# Mutations in a minibinder against a Pseudomonas DoxX family protein

Target, a DoxX family protein from Pseudomonas: MFSSEMFNLAGRVLVTGYFLWATAFNLKAREEHQMHFASLGLPLAMLWHPLGLALQCSGAILLLIDRTAIWGGFMLIGFTLCADMLYHRFWSIDDPQERTNQKLCLYEHLALCGGMLGLMAPHF

Starting binder: MSEKTREMLEFLLGFNEAHQELLEDVVADIEEEGDEDEEVAAEALKFVIEFIKEIKETIRELLAQ

Structure prediction before any mutation:
């Protein structure tokens, strides 16, 4: 017998797992991310990457805890939307294949944000 | 350092201070009333808090230049 609480927790576990994996992946790619921020003209590129890692990691942990799931959800949504504006700017990509790949990533992230709003709703 | 750069550093310092405070409040709440699973999460959050402190120190060093 499955309950709505079990489905909610399972969804939060999957989302948390994804973001923790992404945190580890992004930590390993630290230099590449800092160069990317610099190429966009962002001042203080060395500070934006670790700030993003902290937000991503803590947001993922908070999402898993019932009493803080609302906070975790908002933090991860904010992180995801900001990262999309920096990394999935498909509108400025000339290569049609790469443009399509980046557009799909952005749409998937928007769907993920919608899923996170659904996961957060019972915890208001 | 330019005025815009100083304003950005102060904003980032404030953001990291708020982030740290949120996590410290959650850890304190868990340590007061949390179950065993939540205590594991609190220990993980403490690692993130220490990481945020390092970010804040870097910002303070840049502001002192």
């Amino acid at each position: 017998m499955f309950s709505s609480e079990m489905f909610n927790l399972a969804g939060r576990v999957l989302v948390t797992g994804y973001f923790l994996w992404a945190t580890a992946f992004n930590l390993k790619a630290r230099e590449e991310h800092q160069m990317h921020f610099a190429s966009l003209g962002l001042p203080l590129a060395m500070l934006w990457h670790p700030l993003g890692l902290a937000l991503q990691c803590s947001g993922a942990i908070l999402l898993l805890i019932d009493r803080t799931a609302i906070w975790g959800g908002f933090m991860l949504i904010g992180f995801t939307l900001c990262a999309d504006m920096l990394y999935h700017r498909f509108w400025s990509i000339d290569d049609p294949q790469e443009r399509t790949n980046q557009k799909l990533c952005l749409y998937e992230h928007l769907a993920l944000c919608g899923g996170m709003l659904g996961l957060m709703a019972p915890h208001f | 350092m330019s005025e815009k750069t100083r304003e950005m550093l102060e904003f980032l310092l404030g953001f990291n201070e708020a982030h740290q405070e949120l996590l410290e409040d959650v850890v304190a709440d868990i340590e007061e009333e949390g179950d065993e699973d939540e205590e594991v999460a609190a220990e993980a959050l403490k690692f993130v808090i220490e990481f945020i402190k390092e970010i804040k120190e870097t910002i303070r060093e840049l502001l002192a230049q």

All structures and all effects of sequence changes are inferred by computation rather than measured.

## V26A/I59A

Binder V26, in helix 1, rests against target L62 and T68, and I59, in helix 2, meets target L47. Predicted binding strength is higher than for the starting design, and this mutant becomes the template. Both alanines only graze their former partners, while binder T5, M8 and F11 gain contacts with target L44, L42 and W48, respectively. Less bulk may let the helices settle differently, although neither mutation can be credited alone.

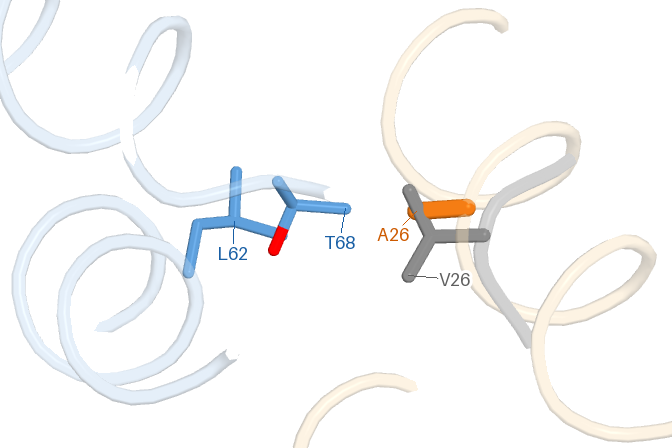
V26A beside target L62 and T68, with the old side chain gray, the new one orange and target residues blue. Throughout, dashed lines are the polar contacts of just the one model drawn; a bond that most other predictions lack is treated as absent in the text.

## M8F/L22I

In helix 1, M8 lies against target L42, P43, L44 and W48, and L22 against target W71 and M75. The mutant is predicted to bind much less tightly than the template. No reliable binding mode emerges, so the loss cannot be traced to particular contacts.

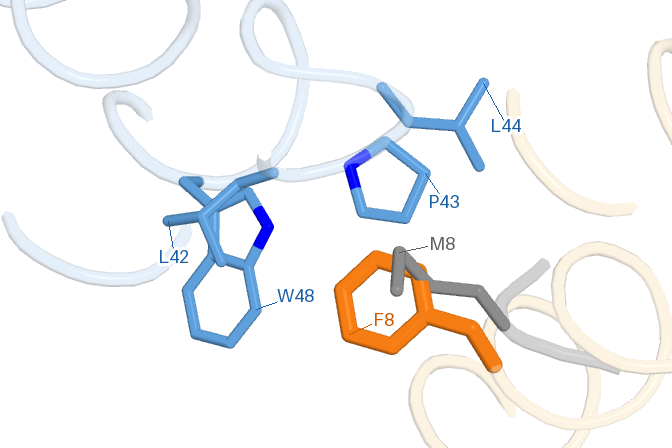
M8F with target L42, P43, L44 and W48.

## M8F/N16S

The same M8 mutation is paired with one at N16, a helix 1 residue that skims target L51. Predicted affinity drops sharply. S16 stays marginal, but F8 keeps only P43 of the methionine's partners, and binder L12 loses target L44. A rigid ring may follow this uneven surface less well than a flexible chain.

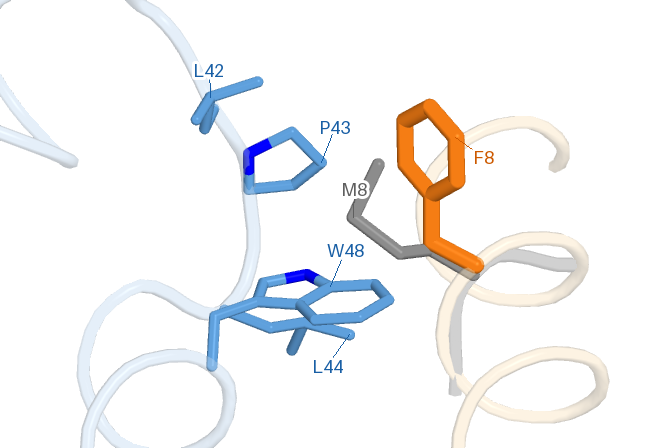
M8F near target L42, P43, L44 and W48.

## M8F/D29E

M8F now accompanies a mutation at D29, in helix 1, which is just within reach of target R67. The modelled complex is far less favorable than the template's. E29 reaches R67 and F8 touches P43 and W48, but binder F11 and L12 both lose target W48. M8F is common to three large losses, making it the likely cause.

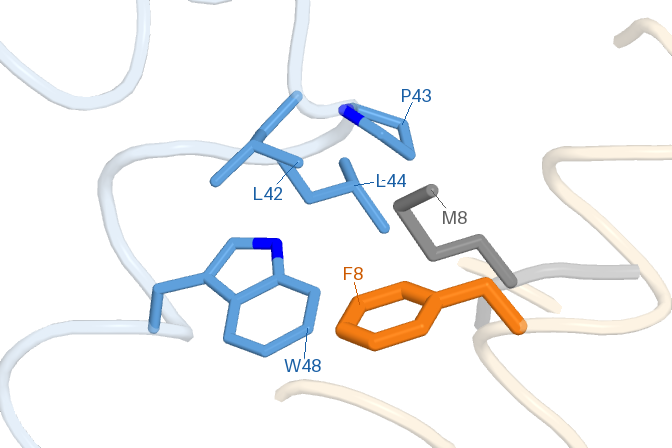
M8F alongside target L42, P43, L44 and W48.

## F11V/H19W

Binder F11 covers target W48, while H19, midway along helix 1, contacts target A54 and L55 and hydrogen-bonds to S58. The mutations greatly weaken predicted binding, and the binder's placement becomes uncertain. Valine offers W48 no aromatic partner, and tryptophan may be too large for the histidine's site, so either could be responsible.

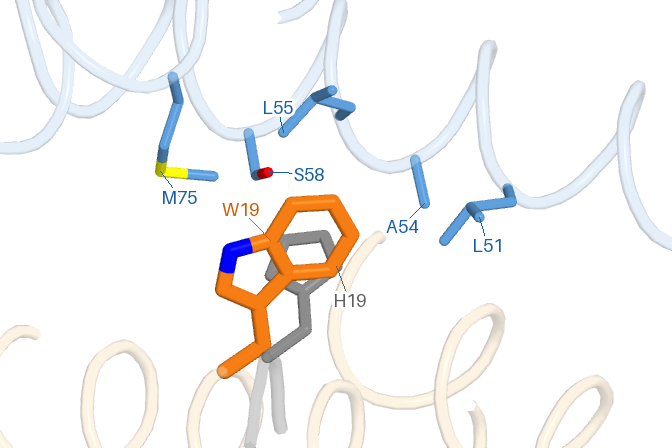
H19W with target L51, A54, L55, S58 and M75.

## F11K/E38D

F11 again gives up its ring beside target W48, and E38, in helix 2, touches target I65 and forms a salt bridge with R67. This mutant likely ranks far below the template as a binder. K11 finds no stable partner, and the shorter D38 loses the bridge and hardly reaches I65. Both an aromatic contact and a charge pair disappear, leaving their separate costs unknown.

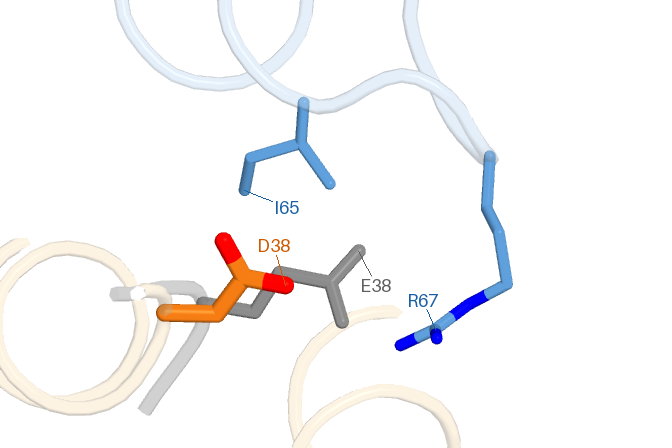
E38D beside target I65 and R67.

## L12W/L22R

Binder L12, in helix 1, sits against target L44, L47 and W48, and L22 against target W71 and M75. Computed binding strength is lower than for the template. W12 trades L44 for L51 and hydrogen-bonds to the L47 backbone, while R22 retains only W71. Binder M8 and T58 also lose target L42 and L47, respectively. The larger ring may displace its neighbors, and arginine brings charge to a nonpolar patch.

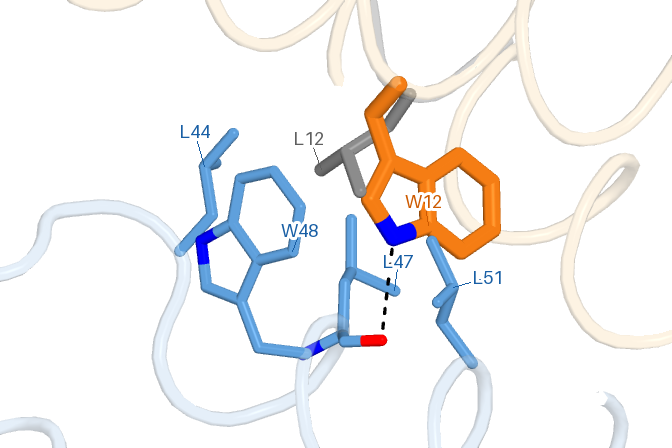
L12W with target L44, L47, W48 and L51.

## L9N/I55L

Binder L9, in helix 1, contacts target L44, and I55, in helix 2, contacts target P50. The mutant is expected to bind far less tightly. N9 hydrogen-bonds to target W48 and L55 of the binder reaches target P50 and L51, but binder T5 and M8 both lose L44. The new hydrogen bond probably does not repay the lost hydrophobic cover, although I55L may contribute.

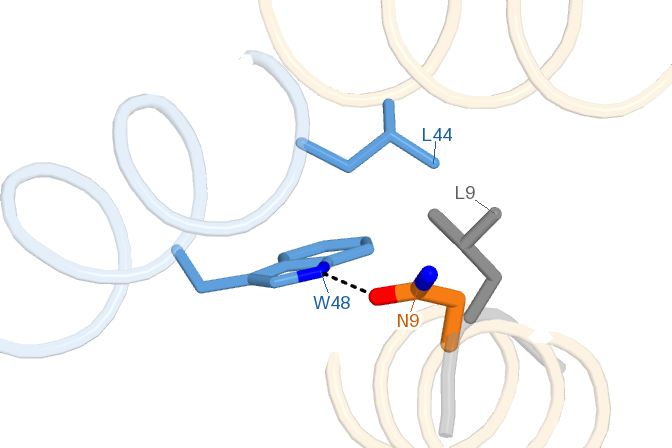
L9N with target L44 and W48, the old binder superposed on the new pose.

## N16S/E33D

Binder N16 lies at the edge of target L51, and E33, in the loop between the helices, forms a salt bridge with target R67. Predicted affinity rises, and this mutant becomes the template. S16 remains peripheral, D33 keeps the bridge, and binder D29 forms another with R67. Binder L12 also gains target L51 while losing L44. The shorter acid may let more negative charge gather around R67, but the mutations are not separated. The gain further points to M8F as the problem in M8F/N16S.

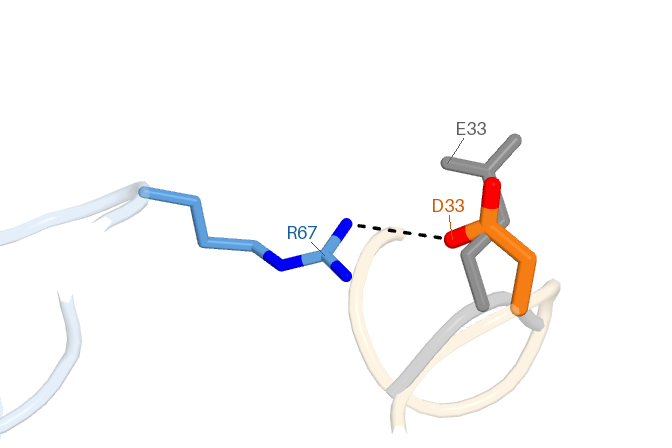
E33D beside target R67.

## H19R/I55V

Binder H19 hydrogen-bonds to target S58 beside A54 and L55, and I55 now touches target P50 and L51. The complex is predicted to form far less readily, with no dependable binding geometry. Arginine, like tryptophan, may not fit the histidine's site, while valine shortens a hydrophobic contact on the other helix.

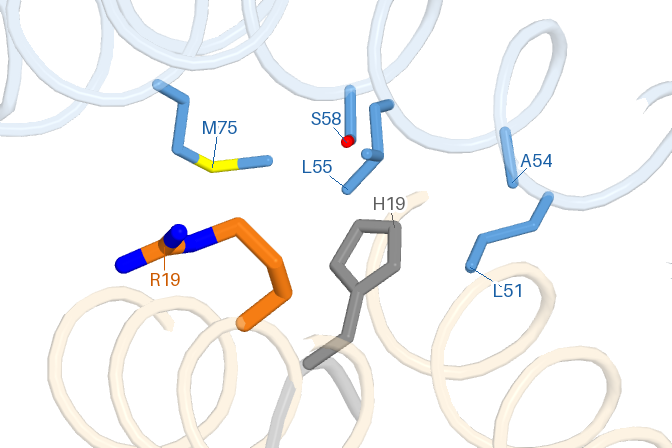
H19R with target L51, A54, L55, S58 and M75.

## E38Q/F51V

In helix 2, E38 contacts target I65 and pairs with R67, and F51 lies over target P50 and A54. The mutations leave predicted binding about unchanged, and the template is retained. Q38 only brushes I65, V51 has no consistent contact, and binder D29 also loses its bridge to R67. New contacts, including a hydrogen bond from binder K4 to the backbone of target G41, may compensate.

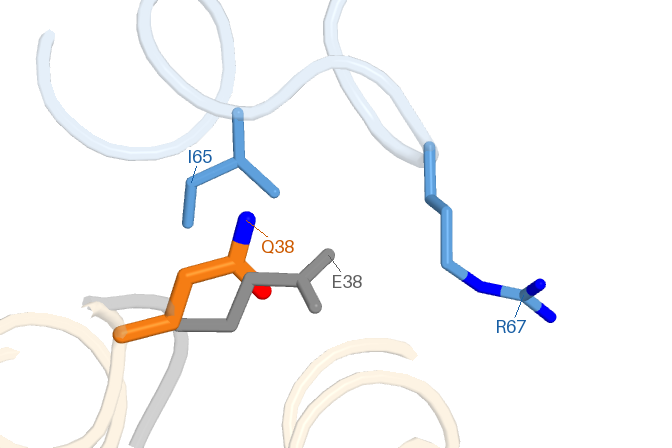
E38Q beside target I65 and R67.

## L12F/E38L

Binder L12 now contacts target L47, W48 and L51, while E38 meets target I65 and R67. This mutant likely ranks below the template as a binder. F12 keeps the leucine's partners and L38 keeps I65 without the salt bridge, but binder F15 loses target L55 and binder I55 loses target L51. Since the E38 bridge was dispensable in E38Q/F51V, extra bulk at position 12 is a plausible cause.

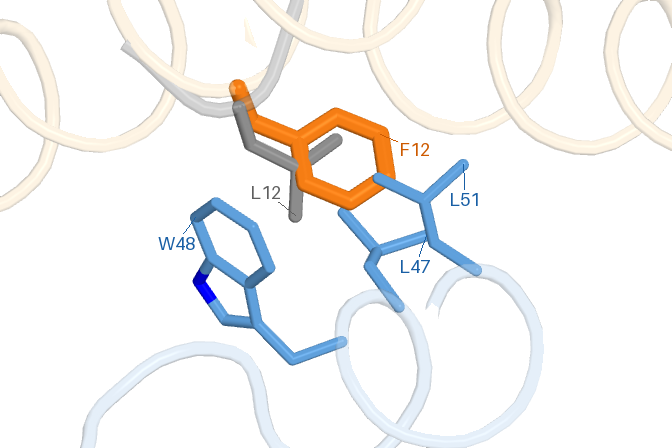
L12F with target L47, W48 and L51.

## L23F/I55V

Binder L23, in helix 1, fits against target S58 and L62, and I55 against target P50 and L51. Predicted binding strength is far below the template's, and the binder has no well-defined position. Phenylalanine may crowd the center of the interface, but I55V also occurred in an earlier large loss and could be responsible.

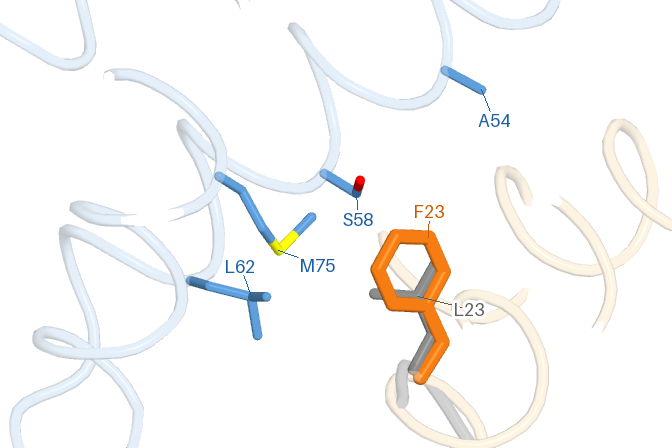
L23F with target A54, S58, L62 and M75, the mutant superposed on the template's pose.

## F51I/A59M

Binder F51 covers target P50 and A54, and A59, late in helix 2, is only lightly in contact with target L47. The mutant is predicted to bind much more weakly. I51 has no lasting contact and M59 reaches L47, while binder F11, L12 and F15 lose target W48, L47 and L51, respectively. The longer residue at 59 may push helix 1 away from the target.

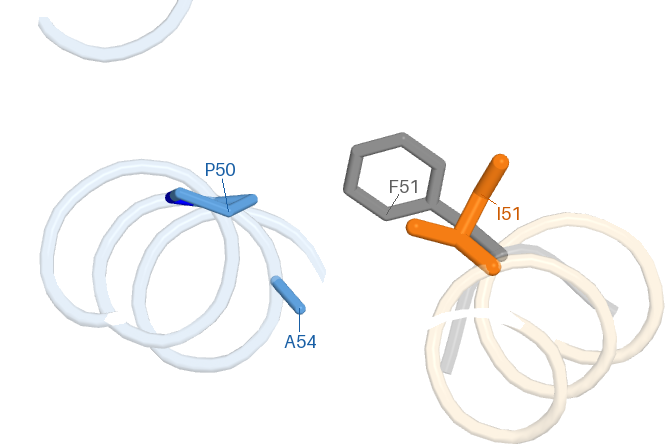
F51I beside target P50 and A54.

## A44V/F51I

The same F51 mutation is combined with one at A44, a helix 2 residue that grazes target I61. Predicted affinity is level with the template, which is kept. V44 remains marginal and I51 again lacks a steady partner, while binder I55 gains target L47. The F51 ring thus appears dispensable, implicating A59M in the preceding loss.

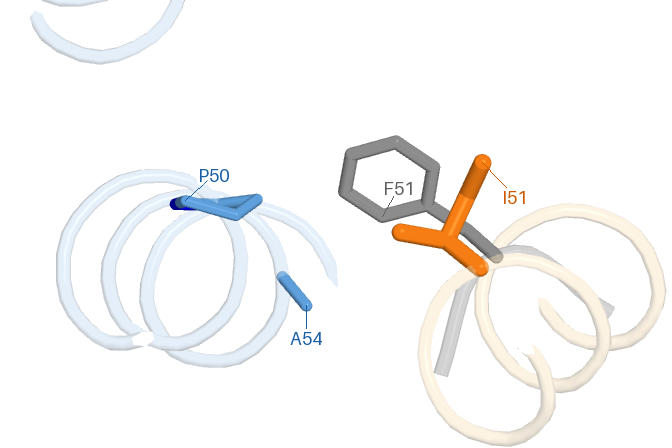
F51I near target P50 and A54.

## L12W/G34Y

Binder L12 sits among target L47, W48 and L51, and G34, in the loop, lies just beside target R67. The modelled complex is much less favorable. W12 keeps these partners and again hydrogen-bonds to the L47 backbone, while Y34 makes no stable contact. The contacts do not explain so large a loss. Bulk at 12 or replacement of a flexible loop glycine may introduce strain.

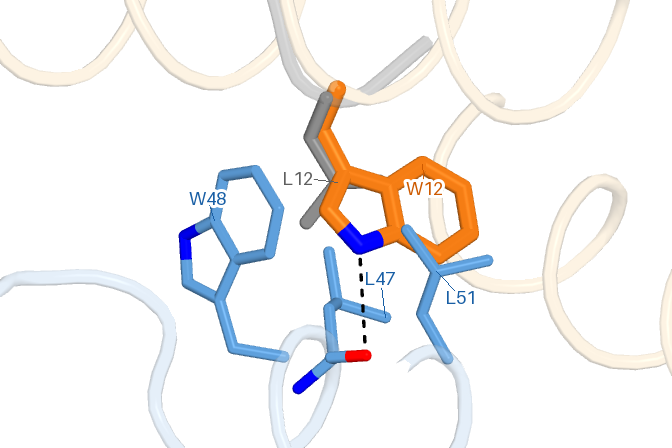
L12W alongside target L47, W48 and L51.

## L22I/A59V

Binder L22 contacts target W71 and M75, and A59 skims target L47. The mutations strongly reduce predicted binding. I22 keeps W71 but loses M75, V59 gains no firmer hold on L47, and binder I52 loses target A54. Both new residues are beta-branched and less suited to helices, which may matter more than these modest contact changes.

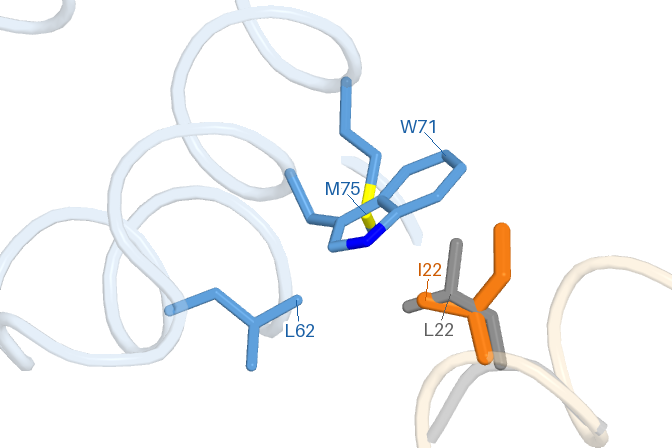
L22I with target L62, W71 and M75.

## Final design and what the predictions favor

The best design carries N16S/V26A/E33D/I59A. It has a confidently modelled interface and is predicted to bind far better than the starting binder.

Final binder: MSEKTREMLEFLLGFSEAHQELLEDAVADIEEDGDEDEEVAAEALKFVIEFIKEIKETARELLAQ

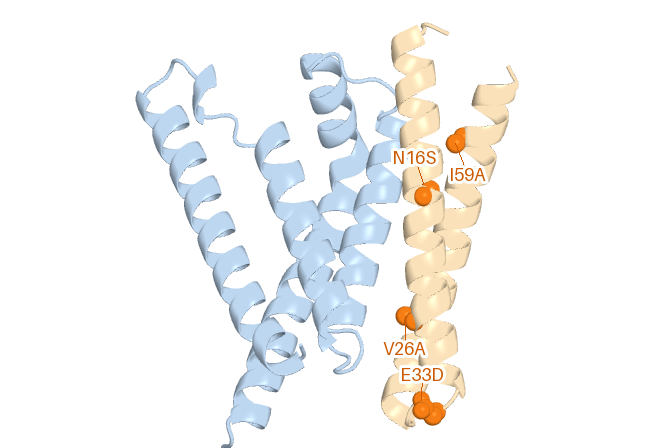
The final complex, with the target pale blue, the binder pale orange and side chains that differ from the start as orange spheres.

The predictions favor two helices presenting mostly nonpolar side chains of closely matched size. On helix 1, a flexible M8, aliphatic L9 and L12, and aromatic F11 and F15 cover the target surface from P43 to L55. H19 supplies a compact hydrogen-bonding partner for target S58, with leucines at 22 and 23 meeting target W71, M75 and L62. On helix 2, L45 and V48 contact the target between A54 and L62, and I55 covers target P50 and L51.

Near the loop, acidic D29, D33 and E38 complement target R67, although not every bridge appears necessary. Small residues are favored at binder positions 16, 26 and 59, and position 51 can tolerate valine or isoleucine.

The predictions argue against aromatic rings at 8 and 12, larger residues at 19, 23 and 59, polar residues at 9 and 11, and replacing L22 or I55. Because every mutant carries two mutations, these preferences remain inferences, strongest where a result recurs with different partners, as for M8F.